# Changes to a nanobody directed at a DUF922 domain-containing protein

The target was a DUF922 domain-containing protein from Flavobacteriaceae.

Target sequence: MQKWSIILVFLLLLGSKEEEFIEWSEDRKLTWADFKGDPDYDTDAAATTASGISYKLSAGITGDKVNLKCEVKTYFYPQSSWYKKELSDSIVLSHEQLHFDITELHARKLRKRIEEGSFTADVKAEVRAIYAEVNDALRLKQRAYDNATDFSRDHPKQREWGILIKKELSEFENYQ

Starting nanobody, numbered sequentially along the chain: EVQLVESGGGLVQAGGSLRLSCVASGITSNLYGMAWYRQPPGNERDWVATILESLGVHADSVKGRFTVSRDNAKNTLYLQMNSLEPEDTATYYCWDDRNMIWGQGTLVTVSS

Predicted complex (target, then binder):
């Protein structure tokens, strides 16, 4: 007995999956127009920044040497990022921008680890392990930021974290 | 390689004080971008404090009770913990943010 009609219904539910992204840059700050997702009213959060680190890896082996090229990008995802208009102002926007900046900071840490690392023929797995470590560090830092600032509501802490992240980015300016 | 060794944990009565130390060794002696995290039993690691150059930033839960500091001559990061509460019970980790390196942790137990 064939389950033919279920397969067709499943394909229709998948829809289009192409996702827009904005690459991080010093000169391109987020605006509320970039936050295109549907707000999640099951949470008290005023806004959410969806961002992540992506990499492309190519490697060649010449004798004993691994020739590695790794491009690391920091992306903001408009369709997965949202805000509640009634709860969001310029302070909340700067809070969301700093979330994106923290993701760039960790992309710079990844670039540093890859540039300074020594790799074997198992380079794909070795880079994947570093990427996992960087994402773990990123998650912890993002949570520390929200807890410290009470999700932007603690204005002195918001300013302190802004200064901290700016200095940390400057520390990694060579890995931009 | 940078290596981090924490010390100074132990059992202390509520209201007491401890000073944690984190000695850094390796190819650099720069304590730039260092932090303390703690992991309460059965929970995830939580941020406690960060120091970058002379700028110290502390979590609200420890503000006014804990102070992060450093001694560059000794390559040592400190966490002075005063007015300890049972909720401060955790394994405390030194974190080198620049190199993304954890110490092994030191256990602090605060009895009521």
């Amino acid at each position: 007995m064939q389950k033919w009609s279920i397969i067709l219904v499943f394909l229709l539910l998948l829809g289009s999956k192409e996702e827009e992204f904005i690459e991080w840059s010093e000169d391109r700050k987020l605006t509320w127009a970039d936050f295109k997702g549907d707000p999640d009213y099951d949470t008290d959060a005023a806004a959410t920044t969806a961002s992540g680190i992506s990499y492309k890896l190519s490697a060649g082996i010449t004798g004993d040497k691994v020739n590695l090229k790794c491009e690391v990008k920091t992306y903001f995802y408009p369709q997965s990022s949202w805000y509640k208009k009634e709860l969001s102002d310029s302070i909340v926007l700067s809070h969301e921008q700093l979330h994106f900046d923290i993701t760039e900071l960790h992309a710079r840490k990844l670039r540093k680890r890859i540039e300074e690392g020594s790799f074997t023929a198992d380079v794909k797995a070795e880079v994947r392990a570093i990427y996992a470590e960087v994402n773990d560090a990123l998650r912890l830092k993002q949570r520390a930021y929200d807890n410290a600032t009470d999700f932007s509501r603690d204005h002195p802490k918001q300013r302190e974290w802004g200064i901290l992240i700016k200095k940390e980015l400057s520390e990694f300016e060579n890995y931009q | 390689e940078v290596q981090l060794v924490e010390s100074g944990g132990g059992l202390v009565q509520a209201g007491g004080s401890l000073r944690l130390s984190c000695v850094a060794s390796g190819i650099t002696s720069n304590l730039y971008g260092m932090a303390w995290y703690r992991q309460p039993p059965g929970n995830e690691r939580d941020w406690v404090a960060t120091i970058l150059e002379s700028l110290g930033v502390h979590a609200d839960s420890v503000k006014g009770r804990f102070t992060v500091s450093r001694d560059n001559a000794k390559n040592t990061l400190y966490l002075q913990m005063n007015s300890l509460e049972p909720e401060d019970t955790a394994t405390y980790y030194c974190w080198d943010d620049r190199n993304m390196i954890w110490g092994q942790g030191t256990l602090v137990t605060v009895s009521s």

All structures, and every judgement of whether a change strengthened, weakened or maintained binding, came from computation rather than measurement.

## L52N/N99F

The first candidate changed L52 in CDR2, which rested against target L164, and N99 in CDR3, which only grazed target K112 and R113. It ranked far lower than the starting design. No reliable pose emerged, so the contacts could not show which change was responsible.

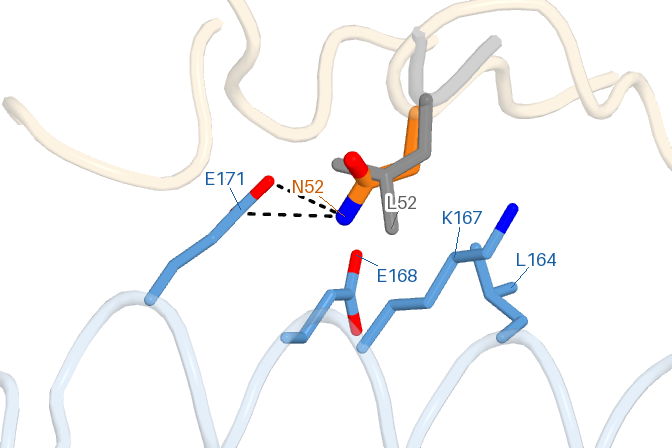
L52N beside target L164, K167, E168 and E171, with the old side chain in gray, the new one in orange and target residues in blue. These views use one predicted model apiece and draw its polar contacts as dashes; only those that persist from model to model count as bonds in the text.

## D97Y

In CDR3, D97 formed salt bridges with target K109 and K141 and a backbone hydrogen bond to K109, while lying near the like-charged E168. Replacing it with tyrosine was predicted to be strongly deleterious. The nanobody could not be placed with confidence, plausibly because a bulky, neutral ring cannot substitute for a small carboxylate between lysines.

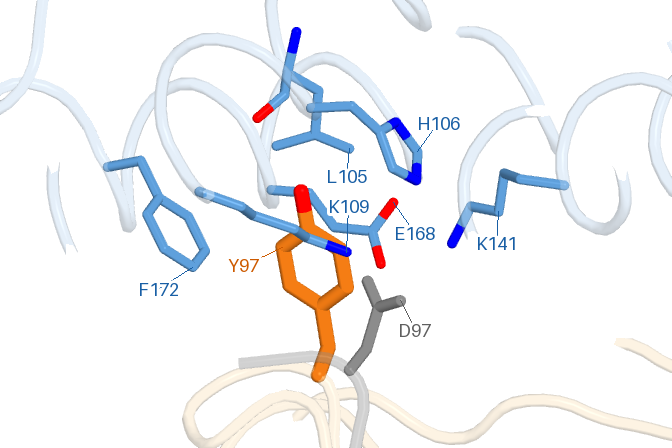
D97Y laid onto the earlier design's pose, near target K109, K141 and E168.

## Y32H/D97K

This candidate reversed the charge of D97, the partner of target K109 and K141, and changed Y32 in CDR1, which lay against target E171. Computed binding went down sharply, and the pose was uncertain. A lysine facing the target's lysines would be expected to repel them, although Y32H may also have contributed.

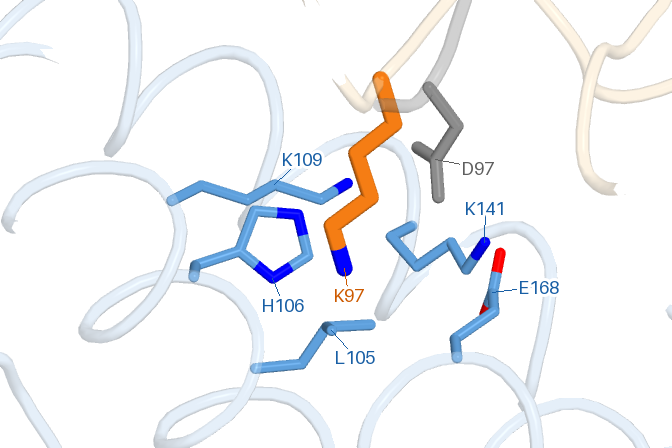
D97K laid onto the earlier design's pose, near target K109, K141 and E168.

## R98T

R98 in CDR3 made a salt bridge with target E171 and packed against F172. Its change to threonine was predicted to be beneficial, and this candidate became the best design so far. T98 kept the F172 contact without the salt bridge, while the nanobody's E53 gained a salt bridge to target K167 and came near the like-charged E171. A compact, neutral side chain may have let the loops settle more favorably, outweighing the lost charge pair.

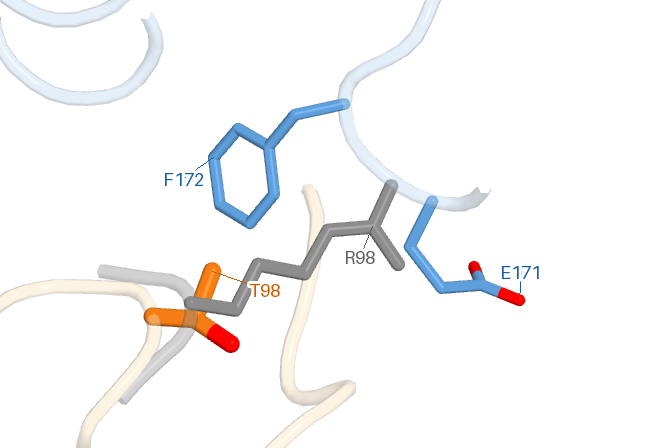
R98T with target E171 and F172.

## E53S/D97N

Here two acidic residues were neutralized: E53 in CDR2, paired with target K167, and D97, paired with target K109 and K141. The candidate ranked far lower than the R98T design. S53 made no stable contact. N97 hydrogen-bonded to target K109 and E168 but formed no salt bridges, and the nanobody's M100 lost contact with target A137. New contacts from Y32 to target K167 and from E44 to target R139 apparently did not compensate, though the loss could not be apportioned between the changes.

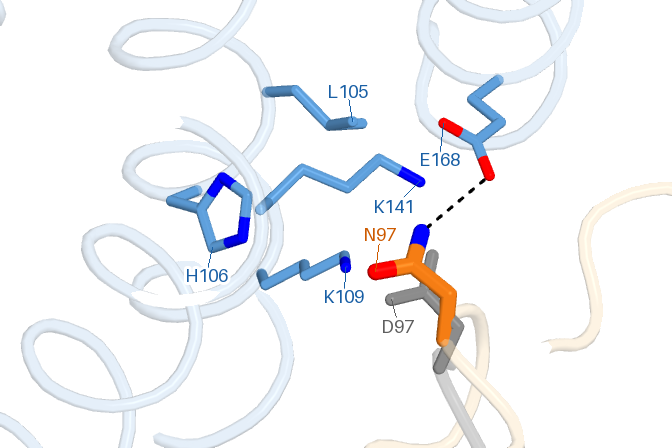
D97N among target K109, K141 and E168.

## N99D

N99, in marginal contact with target K112 and R113, was changed to aspartate. The effect was predicted to be neutral, and the R98T design was retained. D99 did form a salt bridge with target K112, but such a pair may gain little when water competes for both charges.

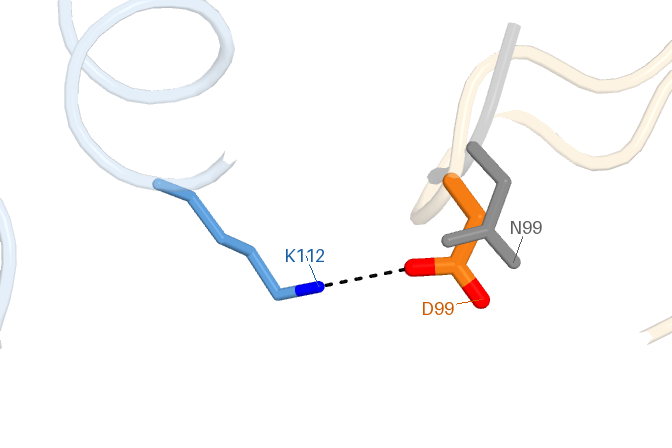
N99D beside target K112.

## Y32L/D97N

Leucine replaced Y32, which lay against target E171, and asparagine replaced D97 between target K109 and K141. Computed binding went down. L32 maintained the E171 contact, whereas N97 again exchanged salt bridges for hydrogen bonds to target K109 and E168, and M100 again lost target A137. The recurring pattern suggested that charge mattered at position 97, even when the replacement was of similar shape.

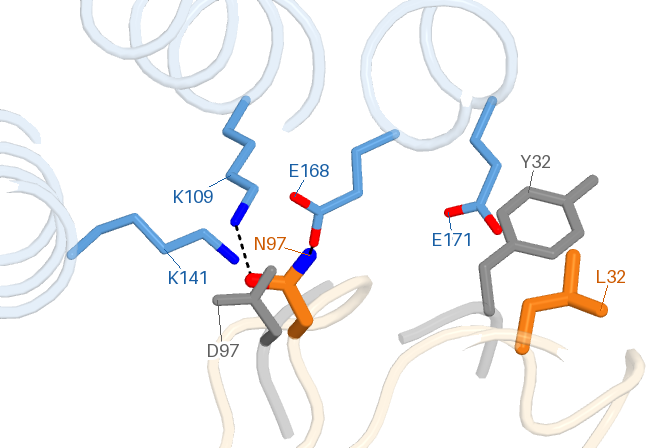
D97N and Y32L with target K109, K141, E168 and E171.

## T98E

T98, which packed against target F172, was changed to glutamate. This candidate ranked far lower than the best design so far. E98 still touched F172, so the contacts did not directly explain the drop. One possibility was repulsion from target E171, which arginine had been able to reach from this position.

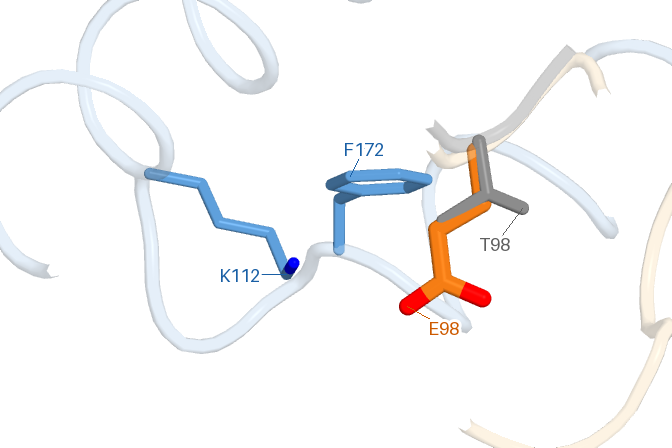
T98E with target K112 and F172.

## Y32L/N99D

This candidate combined changes at Y32, adjoining target E171, and N99, at the fringe of target K112 and R113. Computed binding stayed about level, and neither change was kept. L32 packed against E171, and D99 paired with K112. Since N99D alone had been neutral, Y32L also appeared to be tolerated, which implicated D97N in the earlier Y32L/D97N result.

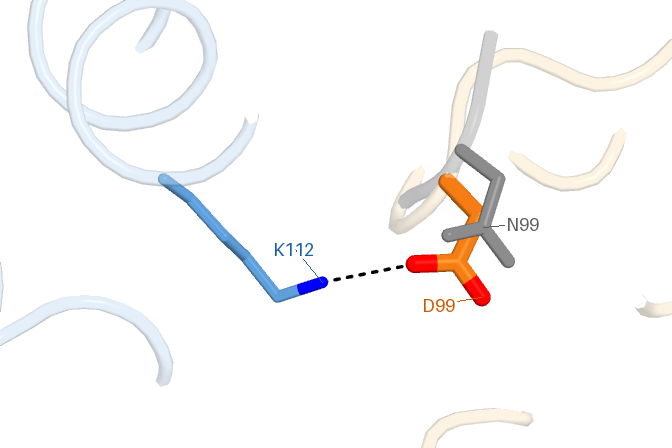
N99D and target K112 in the Y32L/N99D candidate.

## D97R

Arginine was substituted for D97 at its salt bridges to target K109 and K141. The change was predicted to be severely deleterious, and it yielded no dependable pose. Although a positive residue might have paired with target E168, the lysines seemed to govern this site, and arginine brought them both bulk and like charge.

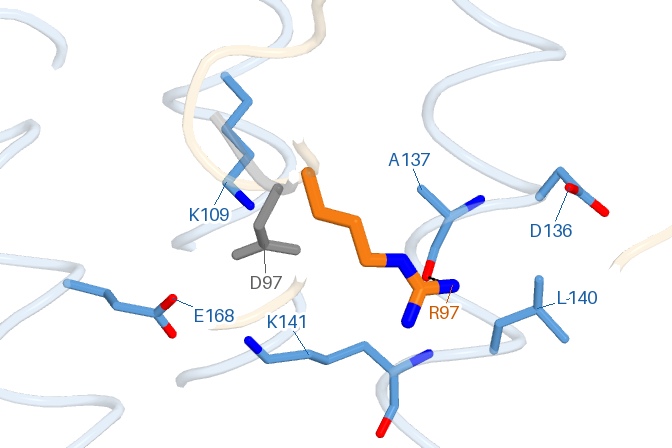
D97R with target residues including K109, K141 and E168.

## E53D/H58Y

Both changes lay in CDR2, where E53 paired with target K167 near E171 and H58 made a backbone hydrogen bond to target K157. The candidate ranked about the same as the R98T design, which remained the best design so far. Y58 preserved the backbone bond, but the shorter D53 had no persistent contact. Either the K167 salt bridge contributed little or tyrosine offset its loss.

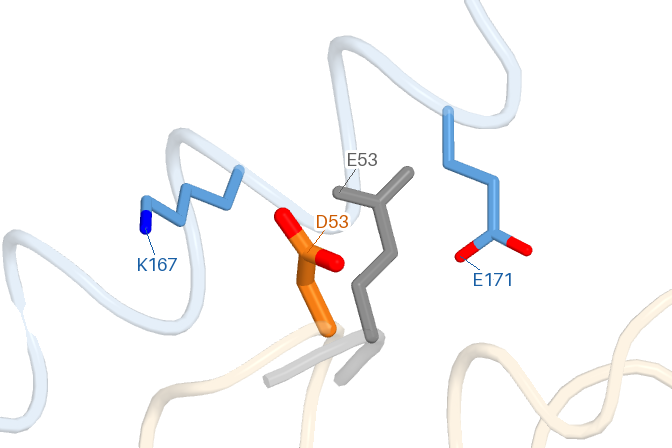
E53D with target K167 and E171.

## L52N/H58Y

In the best design so far, L52 packed against target K167 and E168, and H58 made its backbone bond to target K157. When they became asparagine and tyrosine, computed binding went up, and both changes were carried forward. N52 stayed against K167 and added a hydrogen bond to target E171, Y58 kept the K157 bond, and framework E44 gained packing against target R143. An amide plausibly suited this charged surface better than leucine, but neither change was tested alone. The result also cast suspicion on N99F in the first candidate, although that design still carried R98.

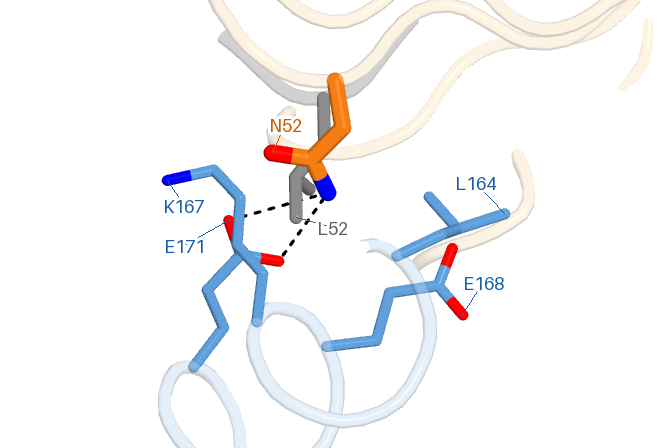
L52N with target L164, K167, E168 and E171.

## N99A

Alanine replaced N99, which had only slight contact with target K112 and R113. The candidate ranked far lower than the best design so far and had no credible pose. Such weak contacts did not account for so large an effect. Because aspartate had been tolerated, a polar side chain here may help to maintain the shape of CDR3.

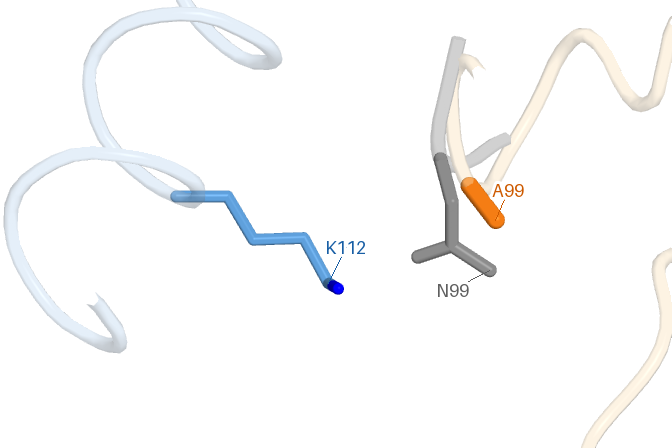
N99A beside target K112.

## G33T/V57L

G33 in CDR1 had no consistent target contact, and V57 in CDR2 only brushed target E160 and L164. Enlarging both was predicted to be beneficial, and the candidate became the best design so far. T33 packed against and hydrogen-bonded to target E168, while L57 packed against target E160 and W161. Nearby, N52 shifted from target K167 to L164, which T50 no longer touched, and Y37 and D97 gained packing against target L140 and K141, respectively. Both new side chains probably filled unused space, but their contributions were not separated.

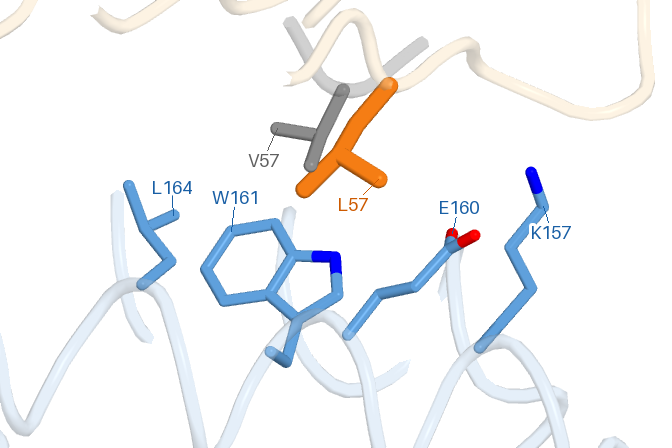
V57L with target K157, E160, W161 and L164.

## N99R/M100V

These changes affected adjacent CDR3 residues: N99, lightly touching target K112 and R113, and M100, packed against target K109, R113, V134 and A137. The pair was predicted to be deleterious and was not kept. R99 merely skimmed R113, and V100 retained only K109. Valine was probably too short to span the patch that methionine had covered, though arginine beside basic target residues may also have been costly.

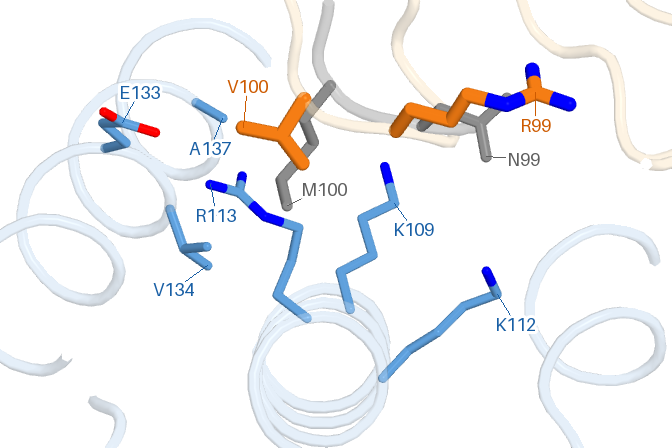
M100V and N99R with target K109, K112, R113, V134 and A137.

## The resulting design and the target's preferences

The best design overall carried G33T, L52N, V57L, H58Y and R98T. It ranked far higher than the starting nanobody, and its interface was predicted with confidence.

Final sequence: EVQLVESGGGLVQAGGSLRLSCVASGITSNLYTMAWYRQPPGNERDWVATINESLGLYADSVKGRFTVSRDNAKNTLYLQMNSLEPEDTATYYCWDDTNMIWGQGTLVTVSS

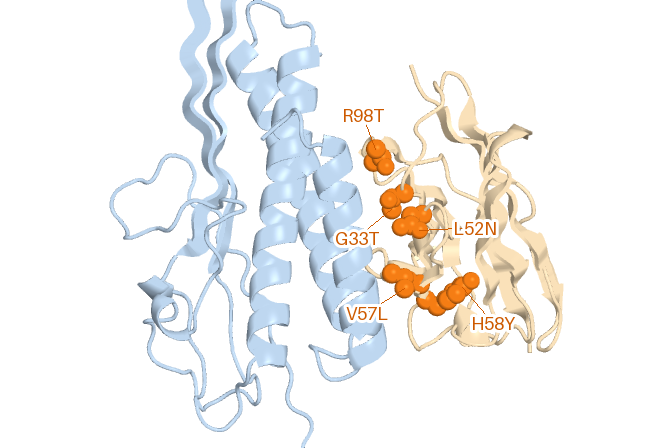
The final complex, with the target in pale blue, the nanobody in pale orange and side chains that differ from the start as orange spheres.

On this helical surface, the predictions most clearly favored aspartate at nanobody position 97, facing target K109 and K141. Every candidate with an aromatic, basic or amide residue there ranked lower. Position 98, against target F172, favored small, neutral threonine over arginine and especially glutamate. Position 99 accepted asparagine or aspartate despite its limited contact, whereas alanine and the candidates containing phenylalanine or arginine fared worse. At position 100, the models supported a long hydrophobic side chain reaching target V134 and A137.

In the other loops, the predictions favored polar residues at 33 and 52, near target E168 and E171, leucine at 57 against target W161, and tyrosine at 58, although these changes were beneficial only as tested in pairs. Positions 32 and 53 appeared more permissive. The rest of the modelled interface was never varied: Y37 and W102 on target L140, W47 on target A144, A148 and W161, W95 on target A137, and residues 44 to 46 around target R143.

Overall, the predictions favored close packing and well-placed polar groups while preserving the charge at 97. They argued against shortening M100, placing an acid at 98, or assuming that an added salt bridge would improve a design.